Researcher: The target is 5-formyltetrahydrofolate cyclo-ligase from Fusobacterium: MDKNELRSMMKKMRDCLEENIWLEESMELCNKILGLEEYKKARKILSFMNFGSEIKIEILNKEILKAGKELYLPRIEKNGELSVIRYGENFSIGKFGIKEPIGKKYFGELDMIITPGLVFDRFGNRIGYGKGYYDRLFLNYPDTFKLAPIFNFQLLENIQVEEHDIALDMIITKNEILRIKKY

The starting binder is a nanobody: EVQLVESGGGLVQPGGSLRLSCAASGYTFSIDPMYWVRQAPGKGLEWVATISYDGINKYYVDSVKGRFTISRDNAKKSLYLQMNSLRAEDTAVYYCARAGDVIDGIGNSLDEFEYRGQGTLVTVSS

The predicted pose of the binder on its target:
């Protein structure tokens, strides 16, 4: 099954996700992240904002701020590149009604990246929504701890990836915290 | 199959009101944010309003702020746009939309949205 067929199938499975399951699993996944030693030690965390029916990551983002940690969020620049912006207290609304963090581009270190995506495997490989923003971001953060909180159906045994793609360090589902060996 | 069906358009005088509806089916409506976009004659698509999945957060393009209200009824799988104080420049075909196959959950352009209906025509004319 090619990447486009996998994306389509996983989108359909997400489309059928019941609201109560979406809320319950989102809360459980965010709570698992809060319990990680990697999270407790992290000060500078890049997260994301929900656009569609992803894990309700807002639960975690609020806790990051309450703990006095630095929350960073992605913004797509005019040239199509993803930038990292420290979140203050305000969003702007972009040209198409999408929340954007307000601020200057951040070029410093990050302790943790919380990663969205559609399909993941047990080796930490992922297939995103097709634009490759996170693959390019990871090139700038090769050593930063990378995790993804996902629904069980998004985790496969193995997926085909490009040789030079950077894998995650951790995948979290309702059933397990999967730590990825890297060599 | 995902469907979004718009209705409620029509001919109205400047200063008048209309209420647009969008009936959704084929997916879990209550966990997706929803959008209204419009296309004036001979123009490109323009974003009009956004509403969060739970209906709490609402955003509008500047030209309609204070005149238009977006709302949703998750039990009925319906999205609404109340349009008051209509102006000639509001003349357009109106579409409801949801997030499509989008870029890493960011949403950066109108090609990242999913449109399924024919739209509903609103004409504001004396």
């Amino acid at each position: 099954m090619d990447k486009n067929e996998l994306r389509s199938m996983m989108k359909k499975m997400r489309d059928c996700l019941e609201e109560n399951i979406w809320l319950e699993e989102s809360m459980e996944l965010c709570n698992k992240i809060l319990g990680l030693e990697e999270y407790k030690k992290a000060r500078k965390i890049l997260s994301f904002m929900n656009f569609g029916s992803e894990i309700k990551i807002e639960i975690l983002n609020k806790e990051i701020l309450k703990a006095g940690k630095e929350l960073y969020l992605p913004r797509i620049e005019k040239n199509g590149e993803l930038s990292v912006i420290r979140y203050g207290e305000n969003f702007s609304i972009g040209k198409f009604g999408i929340k954007e963090p307000i601020g200057k581009k951040y070029f410093g270190e990050l302790d943790m990246i919380i990663t969205p995506g559609l399909v993941f495997d047990r080796f930490g490989n992922r297939i995103g929504y097709g634009k490759g923003y996170y693959d390019r971001l990871f090139l700038n953060y090769p050593d930063t701890f990378k995790l993804a909180p996902i629904f069980n159906f998004q985790l496969l045994e193995n997926i085909q990836v490009e040789e030079h793609d950077i894998a995650l360090d951790m995948i979290i589902t309702k059933n397990e915290i999967l730590r990825i060996k890297k060599y | 199959e995902v469907q979004l069906v718009e209705s409620g358009g029509g001919l109205v005088q400047p200063g008048g009101s209309l209420r647009l509806s969008c009936a959704a089916s084929g997916y879990t409506f209550s966990i997706d944010p929803m959008y209204w976009v419009r296309q004036a004659p001979g123009k490109g698509l323009e974003w009009v309003a956004t509403i969060s999945y739970d209906g709490i957060n609402k955003y509008y393009v500047d030209s309609v702020k204070g005149r238009f209200t977006i709302s949703r009824d998750n039990a009925k799988k319906s999205l609404y746009l109340q349009m008051n104080s209509l102006r000639a420049e509001d003349t357009a075909v109106y579409y409801c939309a949801r997030a499509g196959d989008v870029i890493d959950g960011i949403g950066n352009s109108l090609d990242e949205f999913e449109y399924r209906g024919q739209g509903t025509l609103v004409t504001v004319s004396s």

How does it sit, numbering each chain sequentially rather than by an antibody scheme?

Modeller: Its CDR1 lies along target D15 to W22, while CDR2 reaches target W22, K56, I93 and K99. CDR3 spreads over target F51, I76, F96, Y133 and their neighbours. All structures and outcomes here are computed predictions, untested by experiment.

Researcher: The first step is D104->G in CDR3, where the aspartate rests against target Y134. What happens?

Modeller: The change is predicted to be beneficial and gives the new running best. The glycine backbone hydrogen-bonds to target E54, and binder I103 gains target P116 and G128. Shedding a charged side chain may let the loop settle closer.

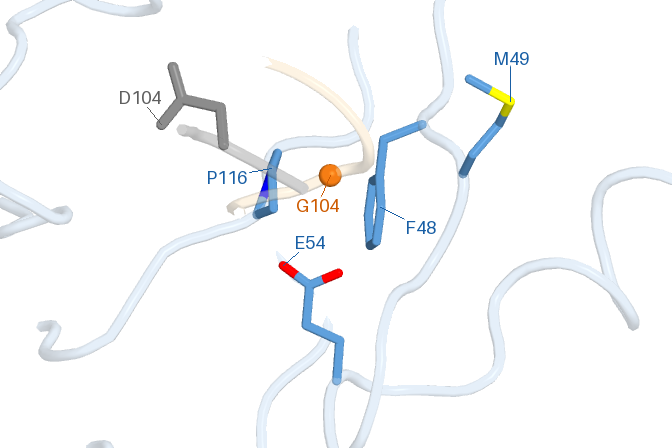
D104->G near target F48, M49, E54 and P116, with the old side chain gray, the new residue orange and target residues blue. Here and below, any dashes link polar atoms that lie close in one sampled model; the description keeps to bonds found in a majority of the models.

Researcher: Binder G105 shares a backbone hydrogen bond with target M49. What about G105->L?

Modeller: It comes out far behind in the prediction. Leucine touches target I76, but that bond goes, and binder I106 loses target P74 and L82. A side chain here probably distorts the loop.

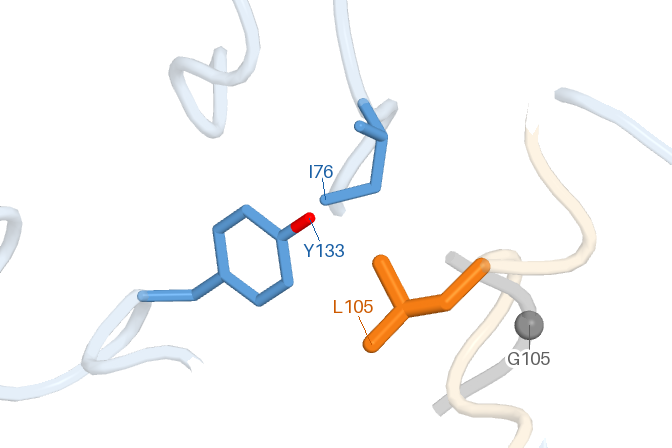
G105->L beside target I76 and Y133.

Researcher: And R98->H, replacing the CDR3 arginine that forms a salt bridge with target D15?

Modeller: That is predicted to be strongly deleterious. No reliable pose emerges, so the new contacts are unknown. Histidine, shorter and mostly uncharged, would likely be a poor partner for the aspartate.

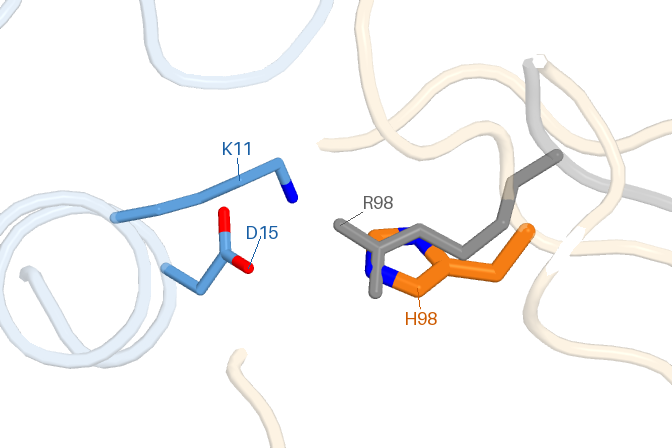
R98->H with target K11 and D15.

Researcher: In CDR1, D32 only grazes target G52. How does D32->F fare?

Modeller: It is predicted to be neutral and is not kept. The ring meets target D15, G52 and S53, while binder Y27 loses target D15, so gains and losses may cancel.

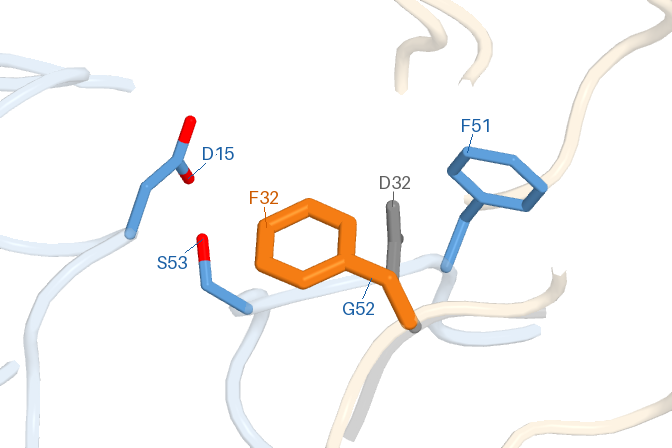
D32->F among target D15, F51, G52 and S53.

Researcher: Next come P33->S and G105->A together. The CDR1 proline touches target F51, and the glycine bonds to target M49.

Modeller: The pair comes out far behind in the prediction. Neither new residue holds a steady contact, and binder G104 loses its bond to target E54. Both changes could alter backbone shape, so neither can take the blame alone.

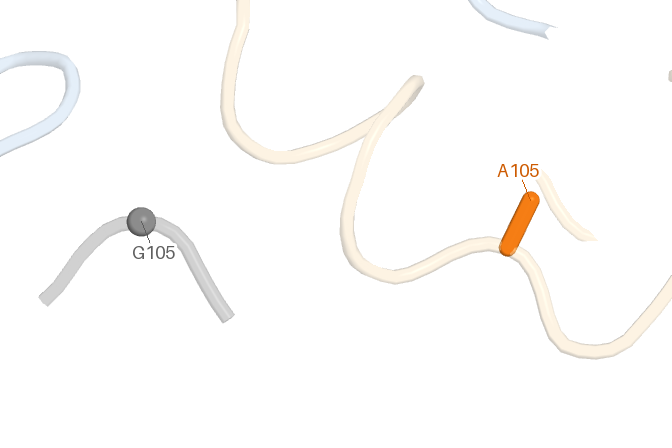
G105->A, with no target residue near enough to be drawn.

Researcher: What does Y27->H do in CDR1, where the tyrosine leans on target D15?

Modeller: It is predicted to be strongly deleterious, and the binder cannot be placed with confidence. Perhaps a smaller, more polar ring supports CDR1 less well.

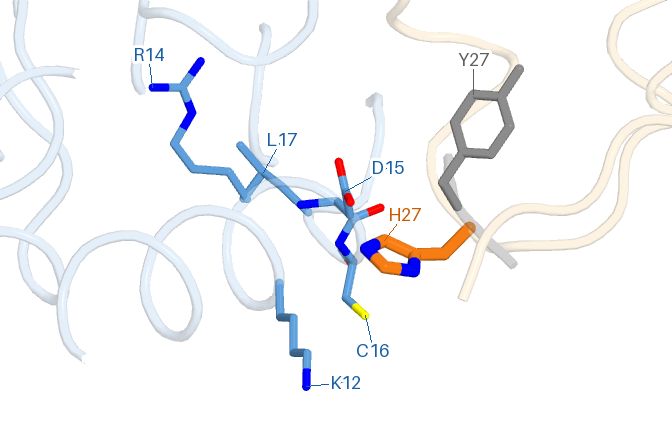
Y27->H overlaid on the earlier pose, near target K12, R14, D15, C16 and L17.

Researcher: Back at binder G104, whose backbone bonds to target E54, what about G104->T?

Modeller: Threonine comes out behind in the prediction. It contacts target F48 and P74, but binder I103 loses target P116 and G128, and binder I106 loses target P74. Since glycine also outdoes aspartate, a side chain here seems to displace its neighbours.

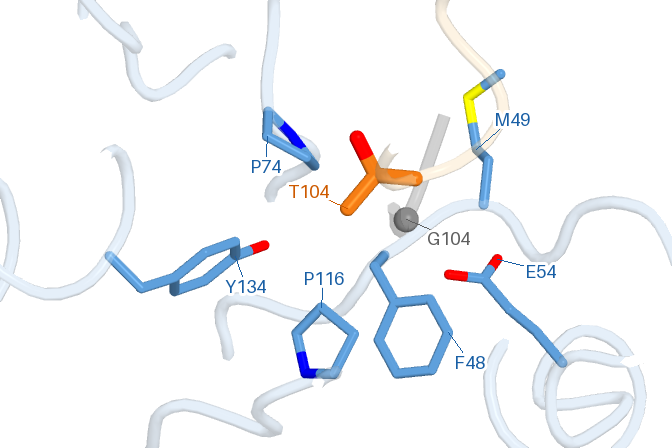
G104->T among target F48, M49, E54, P74, P116 and Y134.

Researcher: Now D101->Y with N108->V, both in CDR3. The aspartate pairs with target K11 and touches target Y129, while the asparagine just brushes target F96.

Modeller: Together they are predicted to be neutral, so the running best stands. Tyrosine contacts target K11, R14 and Y129 and hydrogen-bonds to D15 and the K11 backbone. Valine meets target F51 and I98. Losing the salt bridge and binder G105's bond to target M49 may offset these gains.

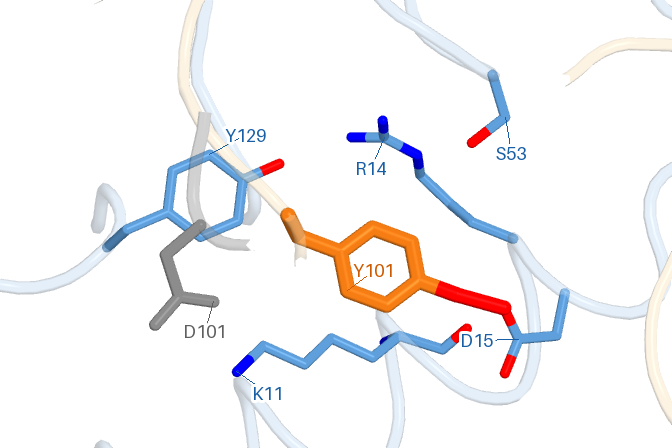
D101->Y with target K11, R14, D15, S53 and Y129.

Researcher: Binder V102 sits against target F51. What follows from V102->D?

Modeller: The change is predicted to be deleterious. Aspartate only skims target F51 and Y129, and a carboxylate probably suits these aromatic surfaces less than a nonpolar side chain does.

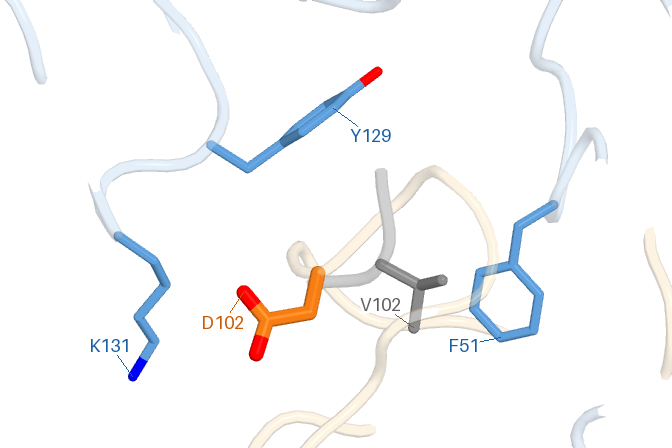
V102->D near target F51, Y129 and K131.

Researcher: In CDR2, Y53 lies against target W22 and hydrogen-bonds to target K56. And Y53->K?

Modeller: It comes out far behind in the prediction, without a dependable pose. Plausibly, lysine both gives up the ring contact and brings a positive charge toward target K56.

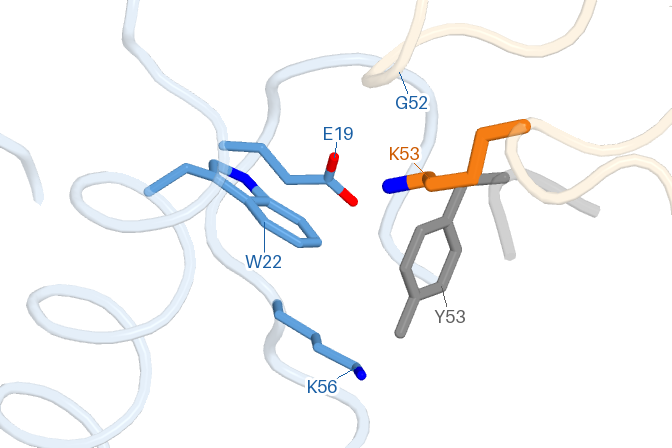
Y53->K with target E19, W22, G52 and K56.

Researcher: What if Y27->F accompanies V102->G? The old residues touch target D15 and F51, respectively.

Modeller: That combination is predicted to be deleterious. Phenylalanine keeps target D15, whereas glycine leaves F51 and scarcely reaches target E54 and Y129. Binder G105 also loses its bond to target M49. The missing valine may matter, but this step cannot separate the changes.

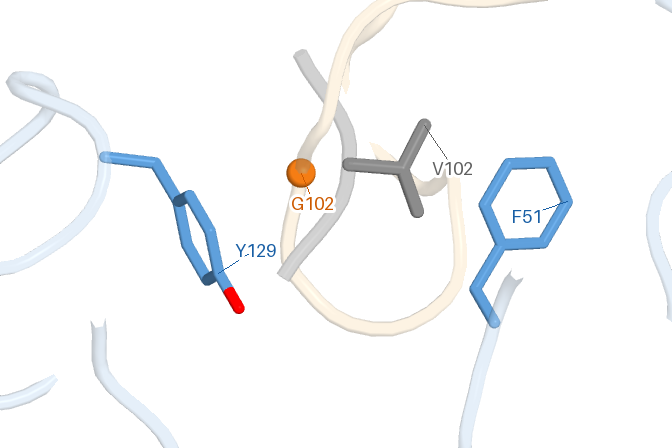
V102->G beside target F51 and Y129.

Researcher: Another step pairs Y35->W in CDR1 with N108->D. The tyrosine contacts target F51, and the asparagine grazes target F96.

Modeller: This pair comes out ahead in the prediction, and both changes join the running best. Tryptophan keeps target F51 and hydrogen-bonds to the backbone of target F96 and G97. Aspartate touches target I76 and bonds to target Y133. The larger ring may bridge neighbouring patches, though either change could account for the gain.

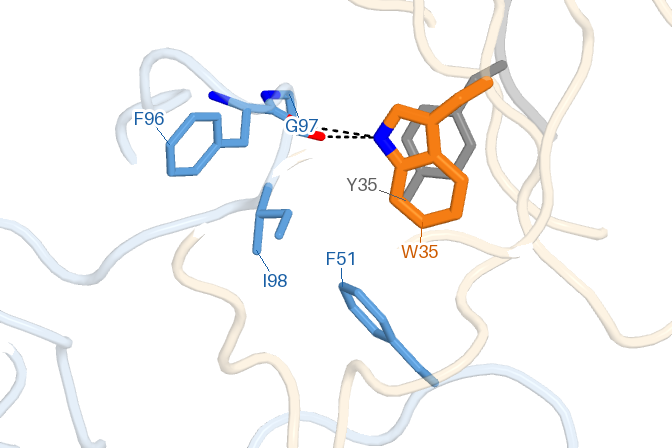
Y35->W among target F51, F96, G97 and I98.

Researcher: Binder Y53 still engages target W22 and K56. How does Y53->R compare?

Modeller: It is predicted to be strongly deleterious. Arginine stays against target W22 but makes no bond to K56. Taken with the lysine result, this suggests the site prefers an uncharged aromatic residue that can accept a hydrogen bond.

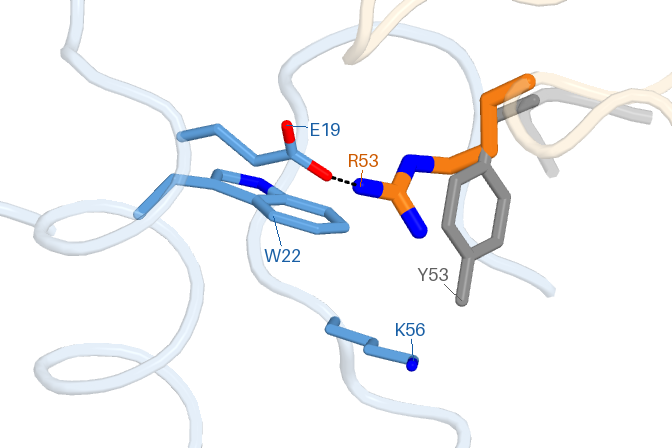
Y53->R near target E19, W22 and K56.

Researcher: What about I103->N in CDR3? The isoleucine now contacts target P116, G117 and Y129.

Modeller: Asparagine comes out behind in the prediction. It touches target Y129 and Y133 but leaves P116 and G117. A small polar amide probably fills this largely nonpolar spot less well.

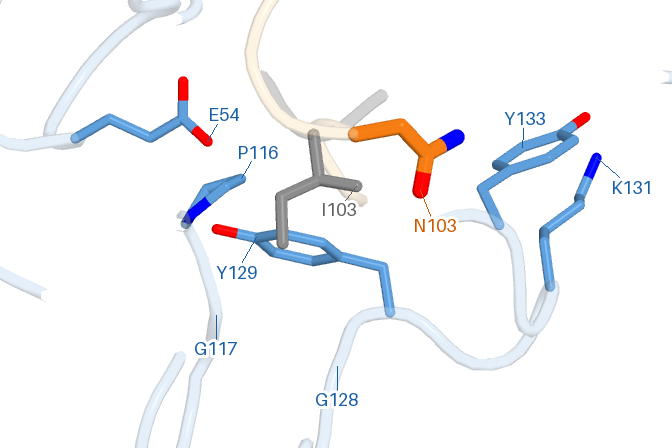
I103->N with target residues including P116, G117, Y129 and Y133.

Researcher: In CDR2, Y59 rests on target I93 and K99. What does Y59->L do?

Modeller: The variant comes out far behind in the prediction. Leucine retains only target I93, and binder T50 loses a hydrogen bond to the backbone of target G97. The ring's longer reach may help seat this edge of the interface.

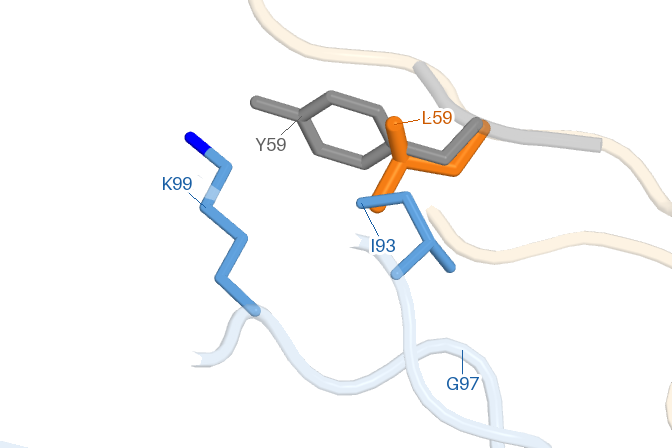
Y59->L beside target I93, G97 and K99.

Researcher: And Y27->F alone, with the tyrosine still against target D15?

Modeller: It is predicted to be neutral and is not carried forward. Phenylalanine preserves the contact, so the hydroxyl looks dispensable. That points toward V102->G as the cost in the earlier pair, although the running best has changed since.

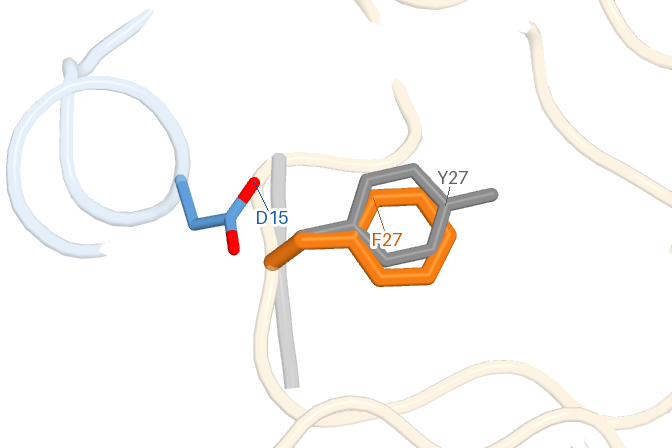
Y27->F next to target D15.

Researcher: How about I103->Y, again replacing the isoleucine against target P116, G117 and Y129?

Modeller: This comes out level in the prediction, and isoleucine stays. Tyrosine holds target P116 and Y129, apparently supplying the nonpolar bulk that asparagine lacks.

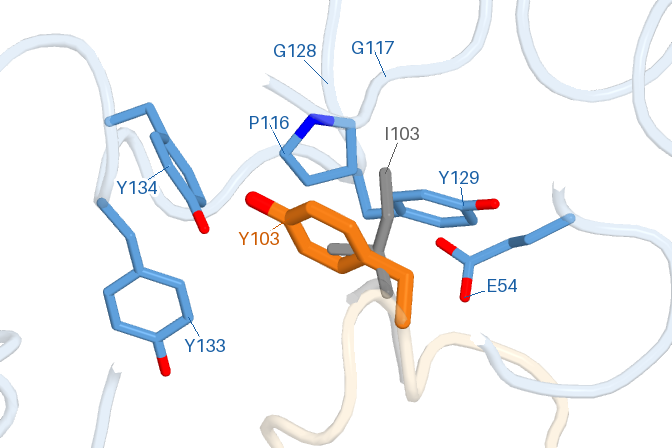
I103->Y with target residues including P116, G117, Y129 and Y134.

Researcher: Binder G107 lightly brushes target I76, F96 and I98. What happens with G107->I?

Modeller: The change is predicted to be beneficial and is kept. Isoleucine nestles against target F51 and I98, and binder E114 gains a salt bridge to target K11. Covering that hydrophobic patch likely outweighs the losses, which include binder V102's contact with target F51 and binder D108's bond to target Y133.

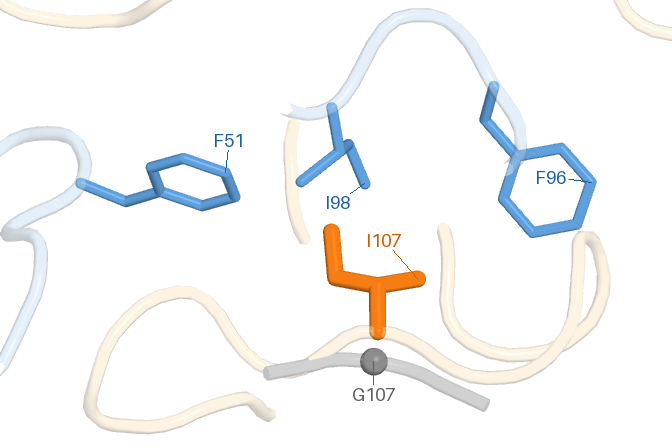
G107->I among target F51, F96 and I98.

Researcher: Which design is best overall?

Modeller: The one carrying Y35->W, D104->G, G107->I and N108->D, which has a confidently modelled interface and comes out far ahead of the start in the prediction: EVQLVESGGGLVQPGGSLRLSCAASGYTFSIDPMWWVRQAPGKGLEWVATISYDGINKYYVDSVKGRFTISRDNAKKSLYLQMNSLRAEDTAVYYCARAGDVIGGIIDSLDEFEYRGQGTLVTVSS

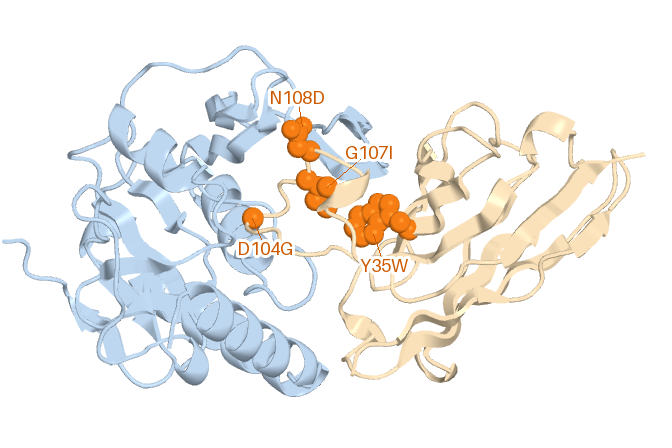
The whole final complex, with the target pale blue, the binder pale orange and side chains that differ from the start as orange spheres.

Researcher: So what does this target want from a binder?

Modeller: The predictions favor hydrophobic cover over target F51, F96 and I98, supplied by binder I107 and W35. The tryptophan's benefit is never separated from that of binder D108, which ends up paired with target K95. They also favor binder tyrosines at 53, against target W22 and K56, and at 59, against target I93, with arginine at 98 facing target D15. Binder position 27 accepts tyrosine or phenylalanine, 103 accepts isoleucine or tyrosine, and 102 does best with valine among the residues tried. Glycines at binder 104 and 105 suit the backbone bonds to target E54 and M49.

The predictions argue against giving those glycines side chains, and against positive charge at binder 53, histidine at 27 or 98, leucine at 59, and small polar residues at 102 or 103. A new contact seems to help only when it outweighs what the rest of the binder gives up.